Nanobody substitutions against holo-[acyl-carrier-protein] synthase

The target, holo-[acyl-carrier-protein] synthase from Coprothermobacter: MVIRGVGIDIVSMSRFEKVYAKHGQRFIAEFFAEEEQSMPLASLAARFAAKEAVKKALNTPSILFKNIVIGSPAREAKIVGQEIQGRVWVSISHEKDNAVAIAIWEAD

The starting binder, a nanobody (VHH): QLQLVESGGGLVQAGGSMRLSCAASGTISANIVGWHRQAPGKQRELVAKIFLASTDYDDSVKGRFTISRDNTKNTVYLQMNSLKVEDTAVYYCAAEDLLHDKRTYWGQGTQVTVSS

Folding the sequences together gives this model.
């Protein structure tokens, strides 16, 4: 088992909320799987950061955001519609308006 | 580091049509993607932009130009119909990140020349 990649991302929760205010549920549906969409906006913003971190860790920028599903609690990510080797771990932290997420890709 | 590559420019007669493509090196669904143009001696100006299903156009091109995107190909298009000599410019693709930094990523540009 080895670390194959690491990603990190930071998102402003207030900026995320402004984009939602302008574009509504269409914005949420573009970036989140159906089972994720009912979460509070602050949680969605943090999970967006986690999805960005996952894309960086896998070095696969073409993966659609809604196909990256962050578990509850946010500890692991699953990629829908593609098989990946190993596992992708995630961790989220908040400070004031910012959510920070790290992703670690482990595989044999 | 997102990279943008424009294609589809060239020479066209007035009244004609042309389609520009902007291929991105990664997912651009989280970006406002726009086409800008710069005519000789003029400042670069926004022509059209798209985010999700929302589009916006400069008045000079409304009804003639259509911006669209294909997220599975990470590509944004500009369909230009009823071209006029005044549409002659270098056309640039740009992607603005809404949710992170506000840095704009630019392509190299493609020349569109409309002859009378």
């Amino acid at each position: 088992m080895v670390i194959r990649g690491v990603g990190i991302d930071i998102v402003s929760m207030s900026r995320f909320e402004k984009v939602y205010a302008k574009h509504g549920q269409r914005f949420i549906a573009e970036f989140f799987a159906e089972e994720e969409q009912s979460m509070p906006l602050a949680s969605l913003a943090a999970r967006f950061a986690a999805k960005e971190a996952v894309k960086k860790a896998l070095n696969t920028p073409s993966i659609l955001f809604k196909n990256i599903v962050i578990g509850s609690p946010a500890r692991e990510a699953k990629i829908v519609g593609q098989e990946i080797q190993g596992r992708v771990w995630v961790s989220i932290s908040h400070e004031k308006d910012n959510a920070v997420a790290i992703a670690i890709w482990e595989a044999d | 580091q997102l990279q943008l590559v424009e294609s589809g420019g060239g020479l066209v007669q007035a009244g004609g049509s042309m389609r520009l493509s902007c291929a991105a090196s990664g997912t651009i669904s989280a970006n406002i993607v726009g086409w800008h143009r710069q005519a000789p001696g003029k400042q670069r100006e926004l022509v059209a932009k798209i985010f999700l299903a929302s589009t916006d156009y400069d008045d000079s091109v409304k009804g003639r130009f259509t911006i669209s995107r294909d997220n599975t190909k990470n590509t944004v298009y500009l369909q230009m119909n009823s071209l006029k000599v005044e549409d002659t410019a270098v056309y640039y693709c740009a992607a603005e990140d809404l949710l992170h930094d506000k840095r704009t990523y630019w392509g190299q540009g493609t020349q569109v020349t409309v002859s009378s």

The site on the target is mostly helical. Its hydrophobic residues include Phe16, Val19, Phe27, Phe31, Phe48 and Phe65, and its charged ones include Asp9, Arg15, Arg26, Glu30, Glu52 and Lys55. The binder meets it with all three CDR loops and some framework residues. Numbering runs sequentially along each chain and follows no antibody scheme.

All structures and outcomes here are computed, with each verdict coming from a predicted interface and none from an experiment. Each trial makes a substitution in the template, the best design so far, and is compared with it.

1. What does H100E do in CDR3? The design ranks lower, and histidine stays. The binder's His100 hydrogen-bonds to the target's Asp9, rests against Glu52 and reaches Arg15 with a backbone hydrogen bond. Glutamate only grazes Arg15. It probably suffers both from the lost contacts and from bringing negative charge toward acidic residues.

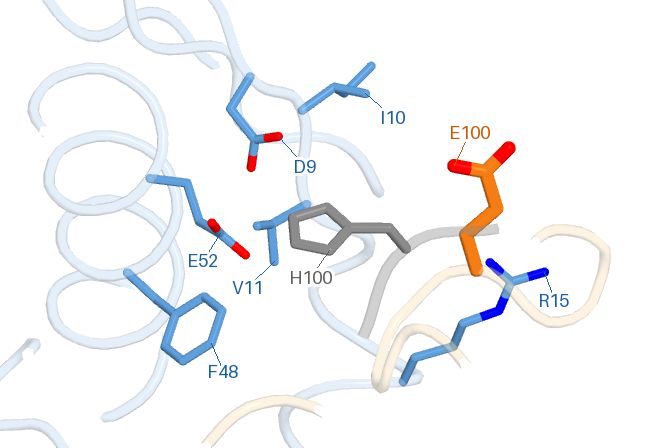
H100E, with the old side chain in gray, the new one in orange, and target residues including Asp9, Arg15 and Glu52 in blue. These views use one predicted model apiece and draw its polar contacts as dashes; only those that persist from model to model count as bonds in the text.

2. How does L52I fare in CDR2? The modelled interface improves, and Ile52 enters the template. Leucine contacts the target's His23, Arg26, Phe27, Glu30 and Phe31, whereas isoleucine lets go of His23 and Arg26. Elsewhere, binder Asn74 meets target Pro61, while binder Thr27, Ala53 and Leu99 lose some contact. Branching closer to the backbone may give a better fit, but the contacts alone do not explain the gain.

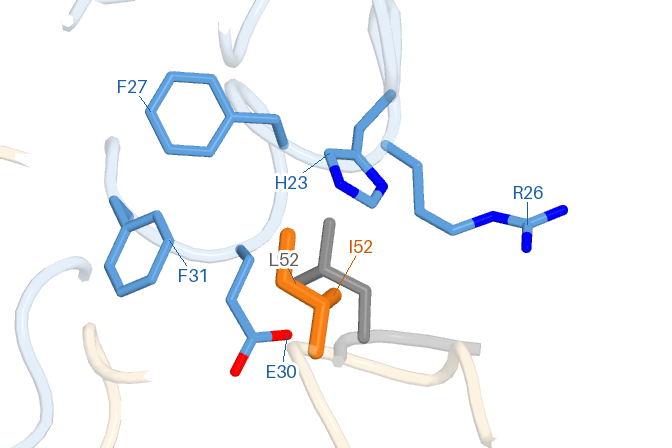
L52I beside target His23, Arg26, Phe27, Glu30 and Phe31.

3. What follows from A53E, next along CDR2? It is predicted to be tolerated, with no real change in rank, so the template keeps alanine. Ala53 just brushes the target's Arg26, while glutamate lies against it and forms a salt bridge. The cost of taking both charges partly out of water may cancel their attraction.

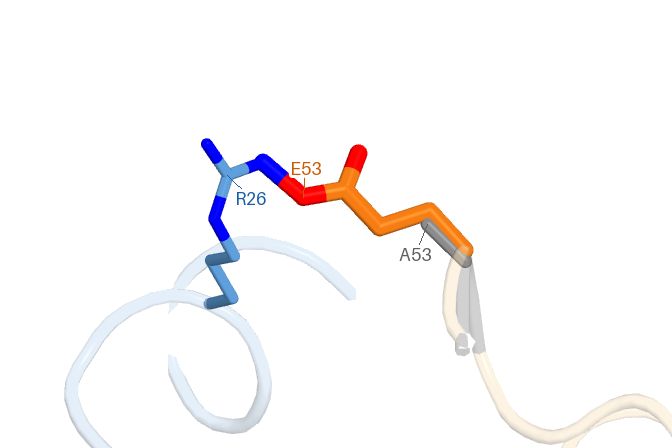
A53E beside target Arg26.

4. What happens with F51R in CDR2? It is predicted to be severely damaging and is dropped. Phe51 lies against the target's Val19, His23 and Phe27. With arginine, the binder cannot be placed reliably, so there are no new contacts to read. A charged side chain plausibly suits this largely nonpolar patch poorly.

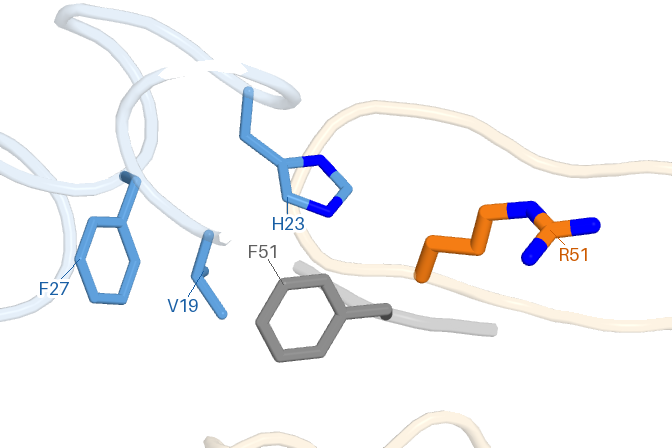
F51R with target Val19, His23 and Phe27.

5. How does the complex respond to L99E in CDR3? The modelled interface deteriorates sharply, and the template is unchanged. Leu99 sits among the target's Arg15, Phe16, Val19 and Phe48, but the glutamate variant has no dependable binding arrangement. Burying a carboxylate among hydrophobic residues is probably too costly, even with an arginine nearby.

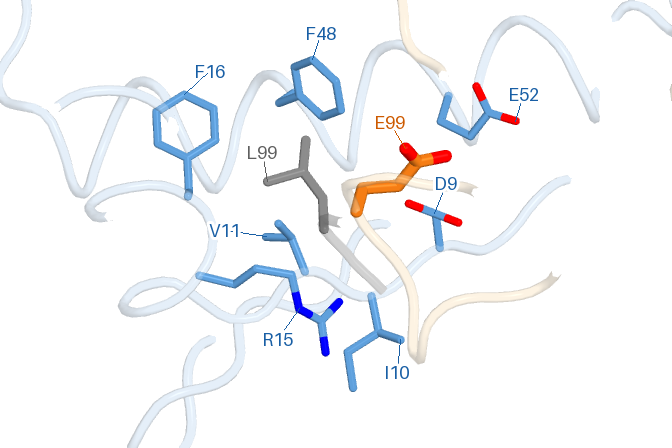
L99E with target residues including Arg15, Phe16 and Phe48.

6. Where does F51V rank? It comes out about level with the template and is not adopted. Valine keeps target His23 but loses Val19 and Phe27. Among other shifts, binder Asn74 and Leu99 gain hydrogen bonds, which may compensate. Taken with the arginine result, this suggests that nonpolar character matters more here than an aromatic ring.

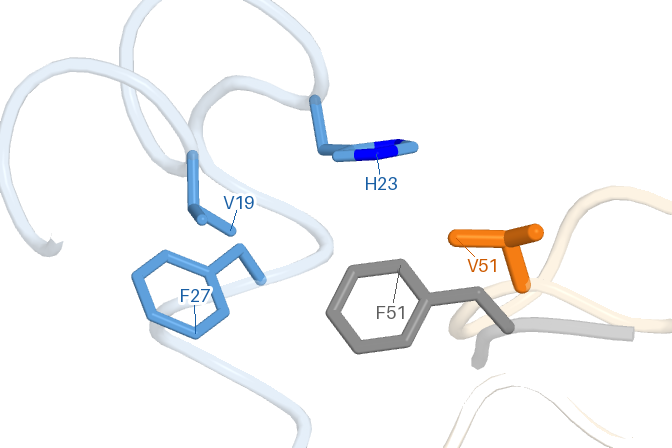
F51V with target Val19, His23 and Phe27.

7. What is the effect of S29R in CDR1? It is predicted to destabilize the complex greatly, so serine remains. Ser29 only skims the target's Phe31 and Phe65. Arginine makes fuller contact with Phe65, but binder Thr72, Asn74 and His100 lose their packing against target Leu64, Pro61 and Asp9, respectively. The long side chain may push the binder out of position.

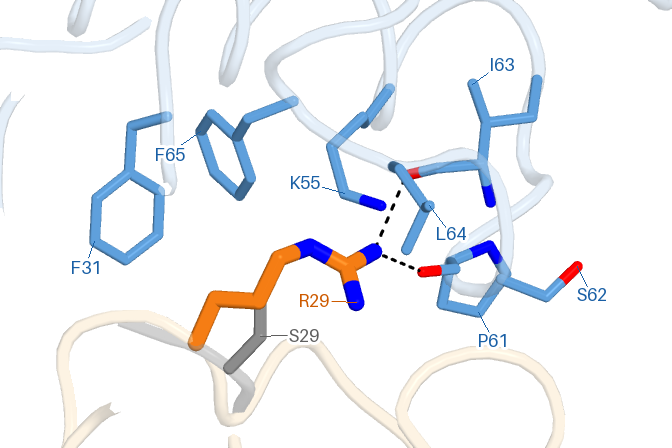
S29R with target residues including Phe31, Pro61, Leu64 and Phe65.

8. What about T27Y, also in CDR1? The design ranks far lower and is set aside. Tyrosine contacts the target's Lys55 and Phe65, just as threonine does. Binder Thr72 loses target Leu64, while binder Leu99 gains target Phe27. The ring may be too bulky, though these modest changes do not account for so large a fall.

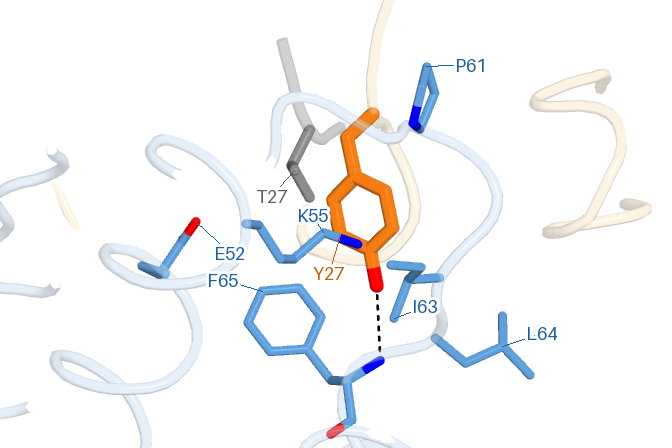
T27Y with target residues including Lys55, Leu64 and Phe65.

9. What does K102S do in CDR3? The modelled interface holds about steady, and lysine is retained. Lys102 rests against the target's Arg15, bringing like charges together, whereas serine makes no lasting contact. Relief from repulsion and loss of packing may offset each other.

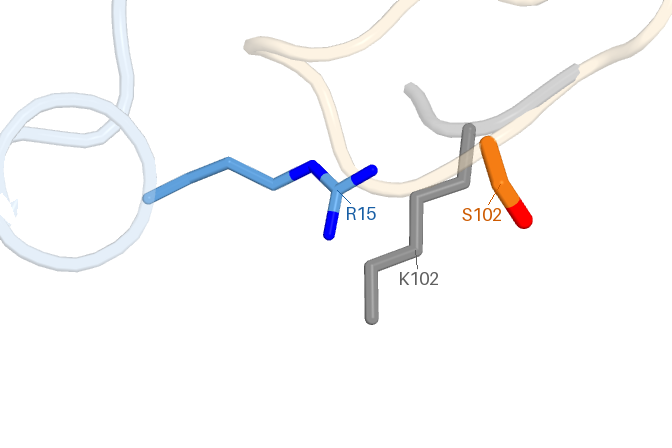
K102S beside target Arg15.

10. How does G26I turn out in CDR1? It ranks lower, so glycine stays. Either residue makes only glancing contact with the target's Pro61. Binder Thr27 gains a hydrogen bond to that proline's backbone, and binder Ile52 reaches target His23, so the contacts leave the decline unexplained. The loop may need glycine's backbone freedom.

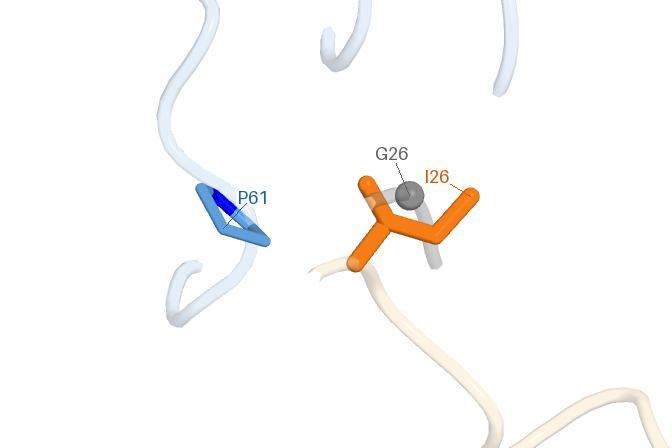
G26I beside target Pro61.

11. What comes of L98F in CDR3? It is predicted to be damaging and is not kept. Both side chains lean on the target's Val19, and Phe98 adds a backbone hydrogen bond to target Arg15. Binder Thr27 and Asn74 also gain hydrogen bonds, while Lys102 loses its packing against that arginine. No clear cause emerges, but extra hydrogen bonds evidently do not guarantee a higher rank.

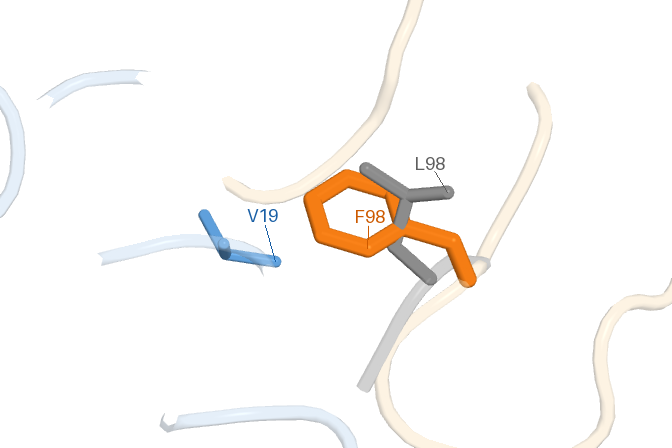
L98F beside target Val19.

12. And L99F, one position along? It is predicted to stabilize the complex, and Phe99 joins Ile52 in the template. The ring keeps leucine's contacts with the target's Phe16, Val19 and Phe48 and exchanges Arg15 for Phe27, while its backbone hydrogen-bonds to that of target Ser12. Binder His100 also settles against target Ile10. The larger side chain probably fills this aromatic pocket more completely.

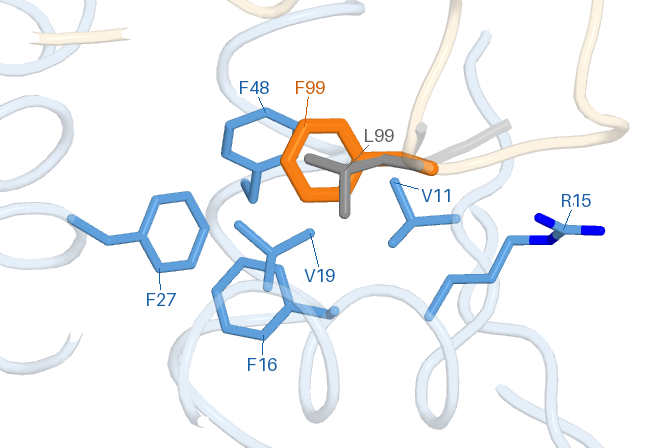
L99F with target residues including Phe16, Val19, Phe27 and Phe48.

13. How does H100L compare with the template? It ranks higher and is carried forward. Leucine gives up histidine's hydrogen bonds to target Asp9 and the Ile10 backbone, but keeps the packing against Ile10 and the backbone hydrogen bond to Arg15. Binder Lys102 regains contact with that arginine. Nonpolar packing may be worth more here than polar bonds that must compete with water.

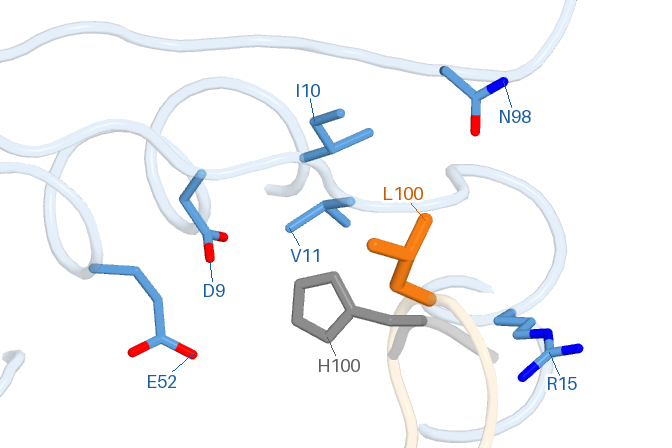
H100L with target residues including Asp9, Ile10 and Arg15.

14. What happens with A30D in CDR1? The modelled interface deteriorates severely, and alanine is kept. The methyl group of Ala30 nestles among the target's Phe31, Phe48 and Phe65. Aspartate yields no trustworthy placement of the binder, probably because this aromatic cluster offers little room or compensation for a buried charge.

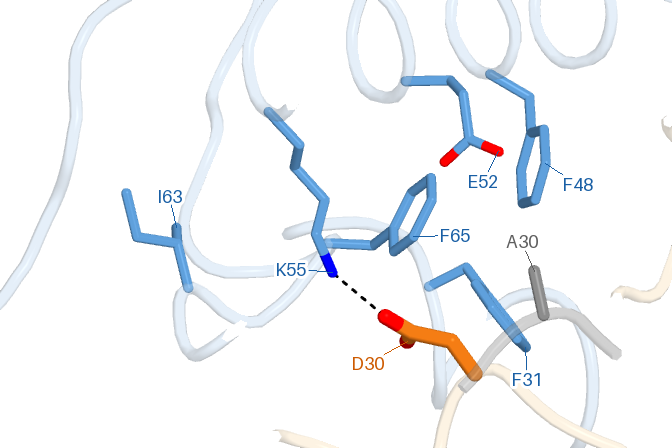
A30D with target residues including Phe31, Phe48 and Phe65.

15. Where does L100D leave the design? It ranks far lower, so leucine remains. Aspartate preserves the backbone hydrogen bond to target Arg15, but loses the packing against Ile10 and sits close to the like charge of Asp9. Together with H100E, this suggests that the target repels acidic side chains here.

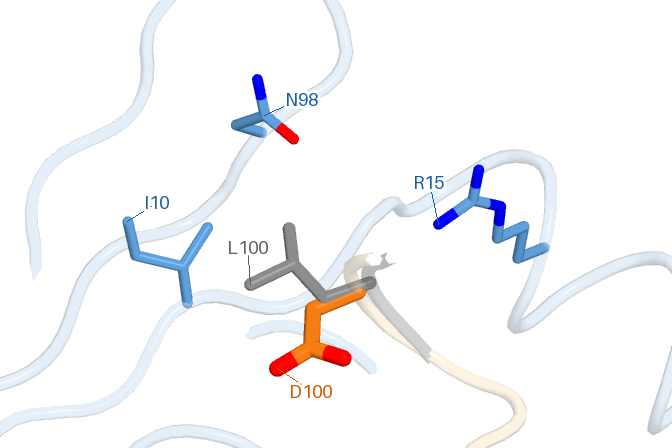
L100D with target Ile10, Arg15 and Asn98.

16. How does T27W fare? It is predicted to be highly damaging, and threonine stays. Thr27 hydrogen-bonds to the target's Lys55 and lies against both Lys55 and Phe65. Tryptophan still touches Lys55 but loses the bond and Phe65, reaching target Lys56 and Pro61 instead. As with tyrosine, a large ring seems to fit poorly.

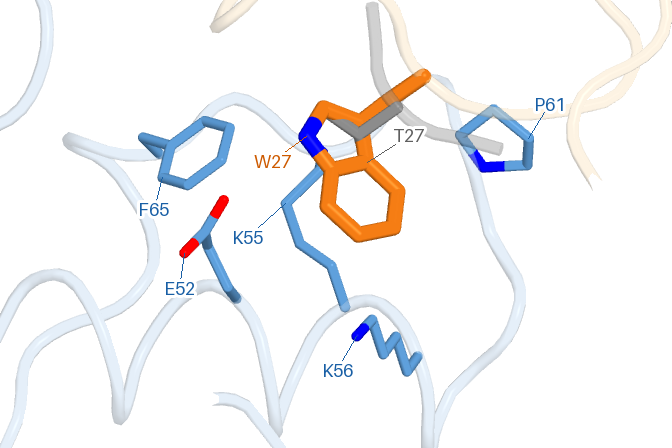
T27W with target residues including Lys55, Lys56, Pro61 and Phe65.

17. What does F99P do? It is predicted to destabilize the complex strongly and is discarded. In the template, Phe99 contacts the target's Val11, Phe16, Val19, Phe27 and Phe48 and shares a backbone hydrogen bond with Ser12. The proline variant cannot be positioned with confidence. Proline probably leaves the pocket underfilled, and its rigid backbone, lacking an amide hydrogen, may distort the loop.

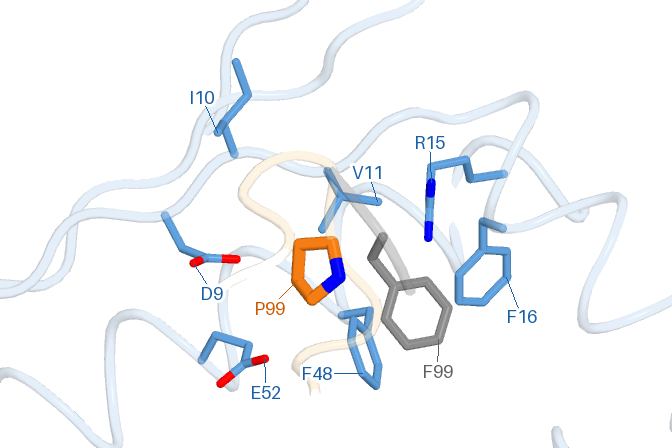
F99P with target residues including Val11, Phe16 and Phe48.

The best design overall is L52I+L99F+H100L, which ranks far higher than the start and has a confidently predicted interface.

Its sequence: QLQLVESGGGLVQAGGSMRLSCAASGTISANIVGWHRQAPGKQRELVAKIFIASTDYDDSVKGRFTISRDNTKNTVYLQMNSLKVEDTAVYYCAAEDLFLDKRTYWGQGTQVTVSS

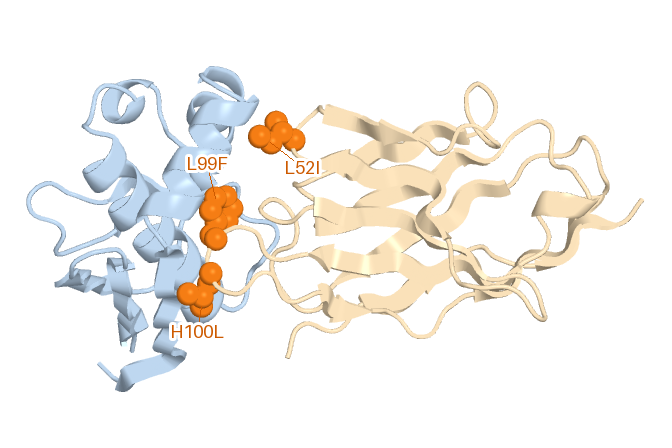
The whole final complex, with the target pale blue, the binder pale orange and the side chains of L52I+L99F+H100L as orange spheres.

Against this target, the predictions favor hydrophobic side chains sized to their surroundings. In the binder's CDR3, they prefer phenylalanine at 99 for the aromatic pocket, flanked by leucines at 98 and 100 against target Val19 and Ile10. In CDR2, they prefer isoleucine at 52 and accept either phenylalanine or valine at 51. In CDR1, they favor small residues: Gly26, Thr27 beside target Lys55, Ser29, and Ala30 among the target's phenylalanines. The binder's framework residues Asn71, Thr72 and Asn74 also make contact, though their preferences are untested.

The predictions argue against bulk in CDR1, acids at binder positions 30, 99 and 100, arginine at 51, phenylalanine at 98 and proline at 99. Adding a salt bridge at 53 or removing a like charge at 102 makes little difference, so the predicted advantage appears to lie in nonpolar fit.